Minibinder design against a GspE N-terminal domain-containing protein

Target sequence: MANIQRMTPKRLGEIFTHSGLITNEQLEEALADQKKTGKHLGELLVERGYVTERDVAEAIATQFSLPYLSPAQYFSPGEVAKSVPVEVMRTHHLVPIDKLGKILMVVIAGPVDSEVLEQIEADTKTTLQIYVGTISDVNEAIDKLSETARRQKDKTSSE

Starting binder (85 residues): QINLNPKKISIPTLYLIIRSELRELIERMRRSGNKEVYRRRIREILSIMEHPEDFKRILEEQGITADAEDLDEMRERLRRFVRSQ

Predicted structure:
Amino acid sequence: MANIQRMTPKRLGEIFTHSGLITNEQLEEALADQKKTGKHLGELLVERGYVTERDVAEAIATQFSLPYLSPAQYFSPGEVAKSVPVEVMRTHHLVPIDKLGKILMVVIAGPVDSEVLEQIEADTKTTLQIYVGTISDVNEAIDKLSETARRQKDKTSSE
Amino acid sequence: QINLNPKKISIPTLYLIIRSELRELIERMRRSGNKEVYRRRIREILSIMEHPEDFKRILEEQGITADAEDLDEMRERLRRFVRSQ
């Protein structure tokens, strides 16, 4: 499938090059890695040491005017373990942390298209409140939810 | 005349902030020899929410708009959180 070289949803890379945190060459290297591995761009930039996890979170928070939040400090895994499929969390680098009435509180570690967020709202019958977290904190929370969901699925087991 | 719209904090965010503050107080209480100072502070925070119309008025003075249903849900969740600790 040909990539027609349109960069229309790629805000994170542009934020970093325009701010001078990375060069265009460094961005191109990370984009090539992304095509090969399927990993998130922010993750690859951090792995290569071009930016810190805080740099990624600050860029997203600034660009989208979103509040920062550490998932571990606010996490209620039992309340949200079955709200969003873990596959969706990992694909879009997002994690639900708690639910208040019909509001699902979600932390993102990367840009997420509005269509994805709208689909999550439709599937969960909620309205989302979005926060930004670091890559490591979001990944740890996703792992914790995956374990919690597995345990809830097994609760009728003789084991 | 200058009309400033302060940046509004949403009710879910306020809930998380208050819950974090309550968690911090409870943890300090467990480590402290003077537990009653912390217990009194926890009661003060919870008591502000006992009267929804007064609480709504206080929030509006701080630029936070909320309906009564959201405030009731927040109050119930915070009470449940404290009890579970």

The target is a type II secretion system protein GspE N-terminal domain-containing protein from unclassified Planctomycetota, possibly just one domain of it. The site combines strand residues, including Asp98, Leu100, Ile103, Met105, Gln129 and Tyr131, with the stretch from Gln73 to Ser76. The starting binder meets it through helix 1, the preceding loop and helix 4.

All structures and binding outcomes here are computer predictions, not measurements. Each step makes several replacements in the parent sequence, meaning the best design so far, and is compared with it.

Step 1. L16V and R77F. In helix 1, binder Leu16 rests against target Tyr74, Met105 and Tyr131. In helix 4, binder Arg77 forms a salt bridge with target Asp98, hydrogen-bonds to the Lys99 backbone and touches Leu100. Computed binding goes down sharply, and the parent stays. No reliable complex is modelled. Valine may be too short for the hydrophobic patch, and phenylalanine cannot make arginine's polar bonds.

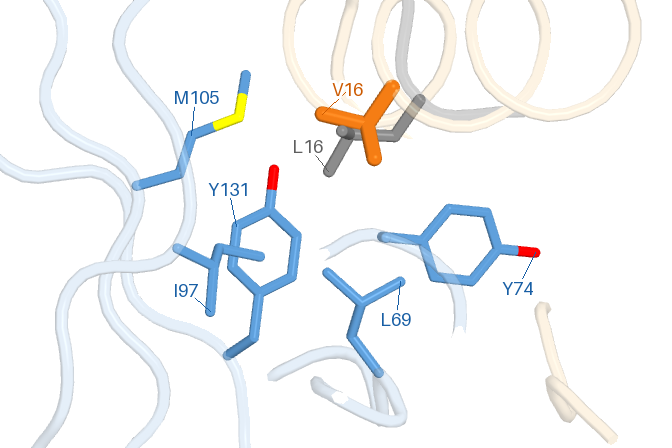
L16V beside target Tyr74, Met105 and Tyr131, with the old side chain gray, the new one orange and target residues blue. Here and below, any dashes link polar atoms that lie close in one sampled model; the text counts only contacts that most of the models share.

Step 2. L16M and M74I. Binder Leu16 has the same three partners, while binder Met74 in helix 4 only grazes target Leu100. The pair is expected to reduce affinity greatly and is dropped. The binder's placement becomes uncertain. Methionine is hydrophobic but unbranched and flexible, so shape may matter at position 16, although M74I could also be responsible.

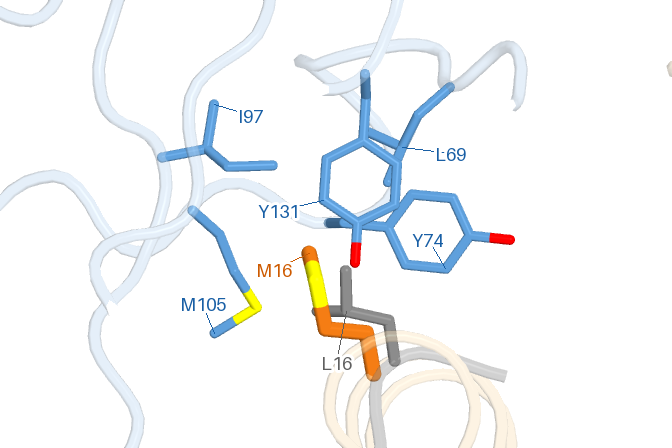
L16M with target Tyr74, Ile97, Met105 and Tyr131.

Step 3. S20G, G33E, V37Y and T65P. Binder Ser20 in helix 1 hydrogen-bonds to target Gln73 and lies against Tyr74; the other three have no lasting target contact. Computed binding is about unchanged, so the parent remains. Binder Gly20 just brushes target Tyr74, and the others stay clear. The serine's hydrogen bond appears dispensable.

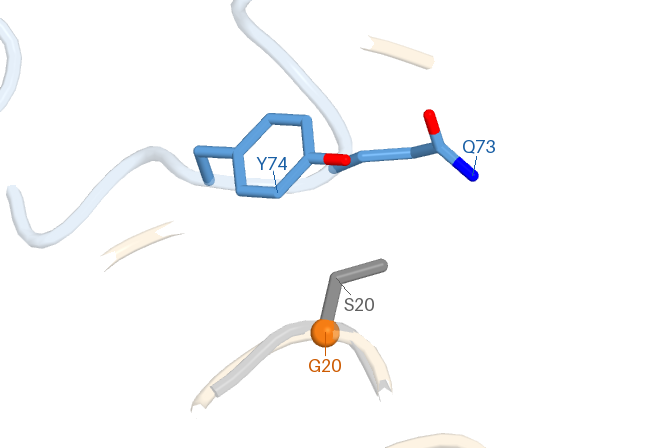
S20G with target Gln73 and Tyr74.

Step 4. P12M, L16R, R23E and E73Q. Besides Leu16, this changes binder Pro12, which sits against target Leu100, Ile103 and Met105; binder Arg23, which hydrogen-bonds to the target Gln73 backbone; and binder Glu73, which touches target Leu100 and Gly101. The variant is inferior by the score and is discarded. It has no dependable bound position. Plausibly, arginine brings charge into a hydrophobic patch and glutamate cannot donate a hydrogen bond to a backbone carbonyl.

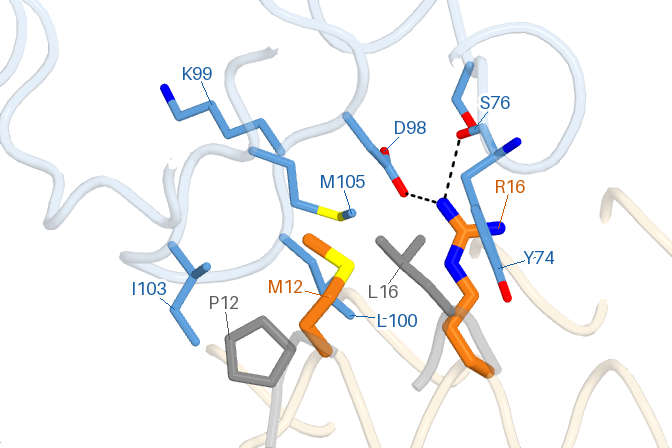
P12M and L16R with target Tyr74, Leu100, Ile103 and Met105.

Step 5. S10T and T13D. Binder Ser10, just before helix 1, hydrogen-bonds to target Gln129, and binder Thr13 bonds to target Tyr131 through both backbone and side chain. These replacements are expected to enhance affinity, and both enter the parent. Binder Thr10 only skims target Gln129, while Asp13 keeps a bond to Tyr131, whose hydroxyl suits a carboxylate. Binder Gln1, Arg19 and Arg77 gain bonds to target Ser70, Phe75 and Ser76 respectively, though Arg77 loses its bond to Lys99. The benefit may come from a small reseating of the binder.

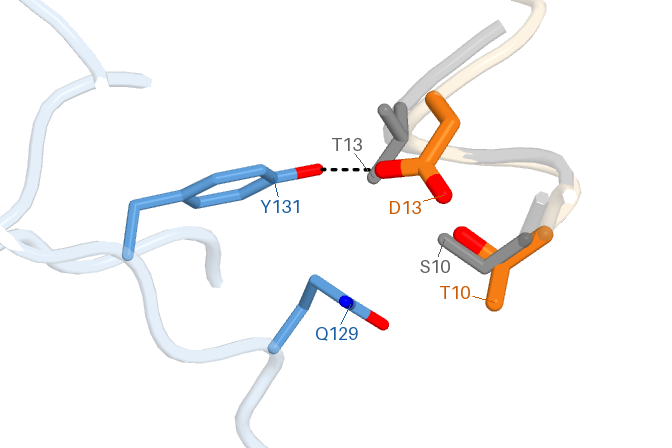
T13D and S10T with target Gln129 and Tyr131.

Step 6. Q1S, I2F and R19K. Binder Gln1 makes backbone hydrogen bonds with target Ser70 and Gln73, and binder Ile2 leans on target Tyr74. In helix 1, binder Arg19 bonds to target Ser76 and the Tyr74 and Phe75 backbones, touches Tyr74 and pairs with Asp98. Computed binding goes up, and all three are kept. Ser1 and Phe2 make no persistent contact, but Lys19 retains everything except the Phe75 bond, which binder Arg23 picks up. Binder Leu16 now reaches target Ile97, and Thr10 bonds to Gln129. Lysine's smaller head may let the helix settle, though its effect is not isolated.

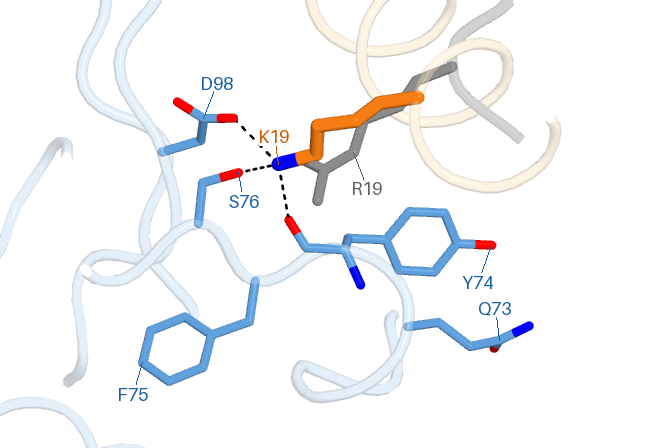
R19K with target Tyr74, Phe75, Ser76 and Asp98.

Step 7. D13L and R23K. Binder Asp13 hydrogen-bonds to target Gln129 and Tyr131, and binder Arg23 to the target Gln73 and Phe75 backbones. The result is inferior by the score, leaving the parent in place. Leu13 only brushes target Leu69 and Tyr131, and Lys23 holds Phe75 alone. Binder Leu16 also loses target Ile97, and Lys19 loses Tyr74. Leucine has no polar group and lysine bridges carbonyls less readily than arginine, so both may contribute.

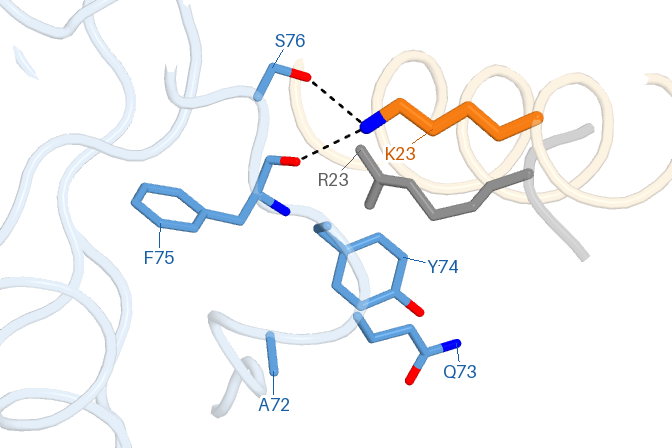
R23K with target Gln73, Tyr74 and Phe75.

Step 8. R23V and F81S. Binder Arg23 spans those same two backbone sites, and binder Phe81 in helix 4 lightly touches target Ser76. Computed binding goes down, and neither replacement is retained. Both new residues lose contact with the target, and binder Glu73 loses a bond to the target Gly101 backbone. The likelier cause is valine, which is short and has no side-chain donor.

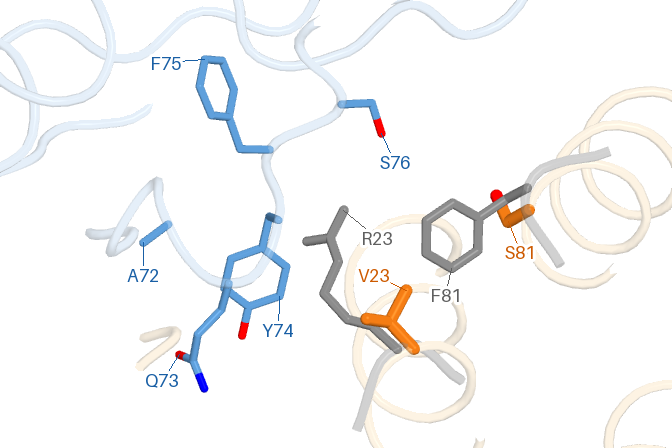
R23V and F81S with target Gln73, Phe75 and Ser76.

Step 9. S1G, I11A, L16V and K19R. Binder Ser1 has no regular partner, and Ile11 grazes target Leu100. Binder Leu16 nestles among target Tyr74, Ile97, Met105 and Tyr131, while Lys19 engages Tyr74, Ser76 and Asp98. A large reduction in affinity is expected, so the parent stands. The model cannot place the binder reliably. Arg19 was compatible with a modelled complex earlier, which points toward Val16, as in step 1.

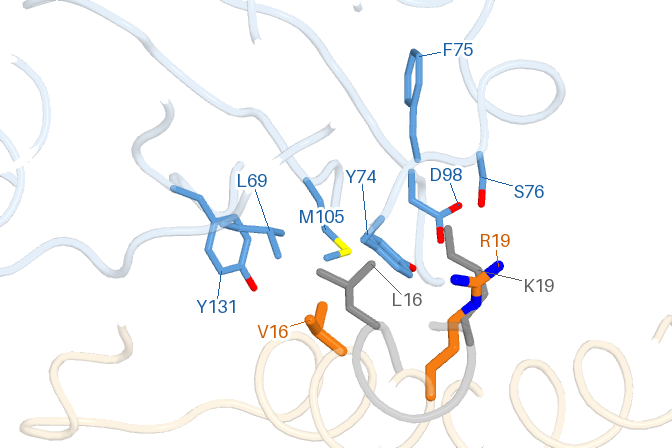
L16V and K19R with target Tyr74, Asp98, Met105 and Tyr131.

Step 10. I11L, P12Q and S20G, all in helix 1. Binder Ile11 grazes target Leu100, Pro12 lies against Ile103, Met105 and Gln129, and Ser20 meets Tyr74. By the score this is level with the parent, which is kept. Binder Leu11 sits more firmly on target Leu100, Gln12 covers Leu100, Ile103 and Met105, and Gly20 skims Gln73 and Tyr74. The extra packing may be offset by losses, including binder Arg77's contact with target Glu79.

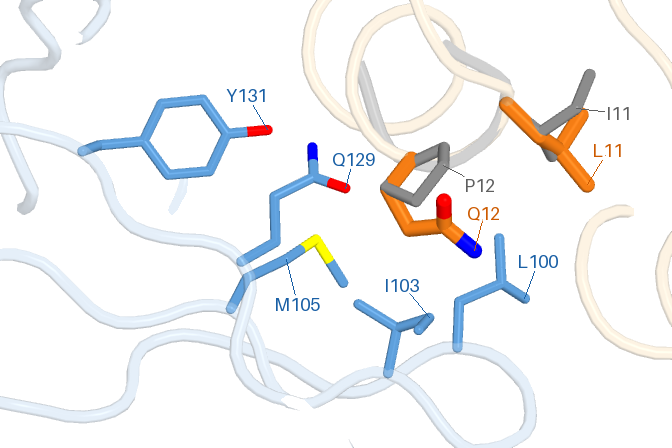
P12Q and I11L with target Leu100, Ile103 and Met105.

Step 11. N3D, S20G, A68L and R77K. Binder Asn3 and Ala68 have no stable target contact, and Ser20 touches target Tyr74. Binder Arg77 forms salt bridges with target Glu79 and Asp98, bonds to the Lys99 backbone and lies against Glu79 and Leu100. The variant is superior by the score and becomes the parent. Lys77 keeps the polar bonds and the Leu100 contact, Gly20 bonds through its backbone to target Gln73, and Leu68 stays clear. Binder Asp3 pairs backbones with target Tyr68, Asn5 bonds to the Ala61 and Leu66 backbones, and Lys7 meets Pro67. Since S20G appeared in two neutral steps, this anchoring of the N-terminal loop is a likelier explanation.

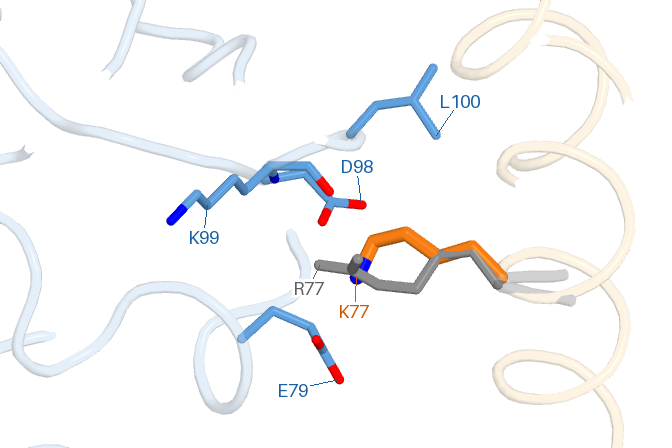
R77K with target Glu79, Asp98, Lys99 and Leu100.

Step 12. F2D, L4I and L16R. In the current parent, binder Phe2 lies against target Leu69, Tyr74 and Tyr131, Leu4 brushes Pro67, and Leu16 keeps its four partners. Computed binding goes down steeply, and the variant is set aside. No trustworthy complex emerges. Two hydrophobic residues that share target Tyr74 and Tyr131 have become charged, and burying either charge is probably costly.

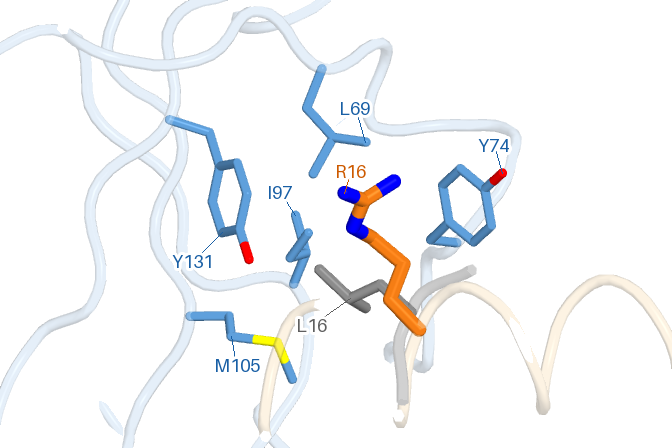
L16R with target Tyr74, Ile97, Met105 and Tyr131.

Step 13. K7R and K77N. Binder Lys7 rests on target Pro67, and binder Lys77 engages target Glu79, Asp98, Lys99 and Leu100. The pair is expected to enhance affinity and is carried forward. Arg7 stays on Pro67. Asn77 gives up both salt bridges but keeps the Lys99 backbone bond and the Leu100 contact. Binder Arg80 now pairs with target Glu79, while Asp13 loses its bond to Gln129. Position 77 seems not to need a charge, but the contacts do not clearly explain the gain.

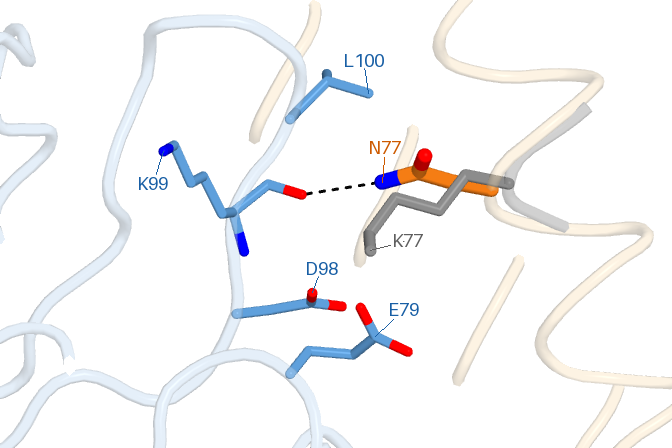
K77N with target Glu79, Asp98, Lys99 and Leu100.

Step 14. E50A, D67E and F81L. Binder Glu50 and Asp67 have no consistent target contact, and Phe81 grazes target Ser76. Computed binding holds about steady, and the parent is unchanged. None of the new residues engages the target, and contacts gained and lost elsewhere appear to balance. Phe81 seems to matter little, supporting R23V as the main cost in step 8.

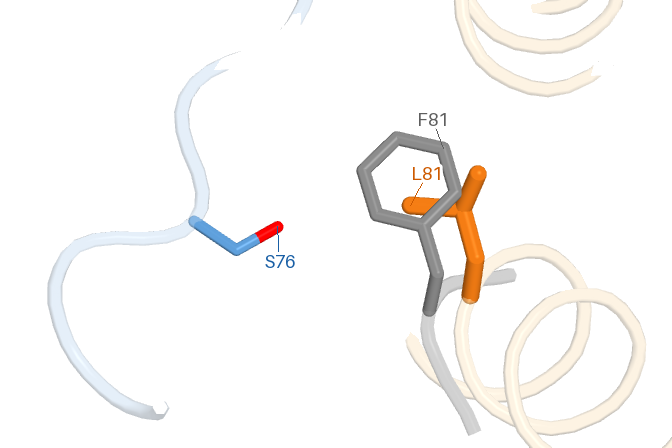
F81L with target Ser76.

Step 15. P12Q and I26L. Binder Pro12 lies against target Ile103, Met105 and Gln129, while Ile26, later in helix 1, makes no lasting contact. The replacements are expected to reduce affinity and are not adopted. Gln12 covers target Leu100, Ile103 and Met105, Leu26 stays clear, and binder Asp13 and Glu73 gain contacts, so the contacts do not explain the decline. Proline may suit the start of the helix, but P12Q was part of a neutral result in step 10, and I26L could be responsible.

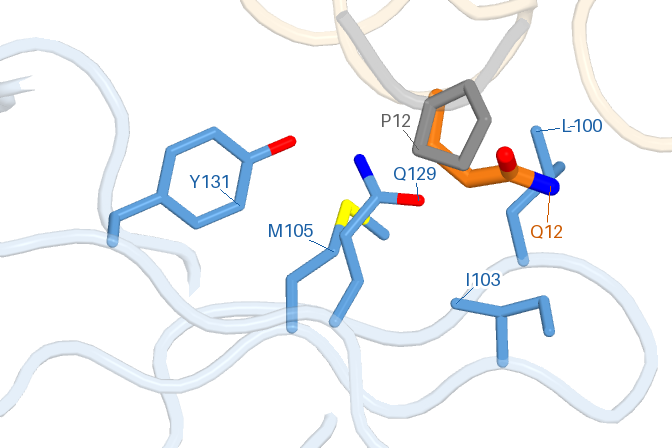
P12Q with target Leu100, Ile103 and Met105.

The best design comes from step 13 and carries Q1S, I2F, N3D, K7R, S10T, T13D, R19K, S20G, A68L and R77N. It is far superior to the start by the score, and its interface is predicted with confidence.

Final binder: SFDLNPRKITIPDLYLIIKGELRELIERMRRSGNKEVYRRRIREILSIMEHPEDFKRILEEQGITADLEDLDEMRENLRRFVRSQ

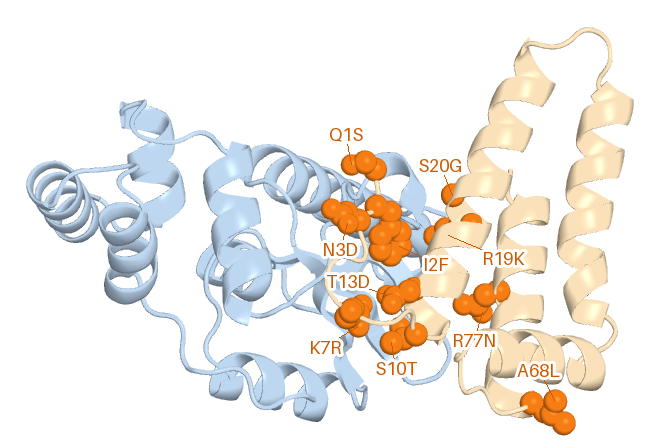
The whole final complex, with the target pale blue, the binder pale orange and side chains that differ from the start as orange spheres.

The predictions favor a hydrophobic center: binder Leu16 against target Tyr74, Ile97, Met105 and Tyr131, flanked by aromatic Phe2, Pro12 on target Ile103 and Met105, and Tyr15 on Leu100, Met105 and Asp98. Around it they favor hydrogen-bonding side chains, with binder Thr10 at target Gln129, Asp13 at Tyr131, positively charged Lys19 at Asp98 and Ser76, and Arg23 spanning the Gln73 and Phe75 backbones. The binder's N-terminal loop pairs backbones with target Tyr68 and Ser70. In helix 4, a polar donor at position 77 serves the target Lys99 backbone, and binder Arg80 pairs with Glu79. Position 20 tolerates glycine.

The predictions disfavor replacing binder Leu16 with valine, methionine or arginine, replacing Arg23 with glutamate, lysine or valine, charging position 2, and making position 13 or 77 hydrophobic. Each of these was tried only alongside other replacements, so the repeated results at positions 16 and 23 are the firmest guidance.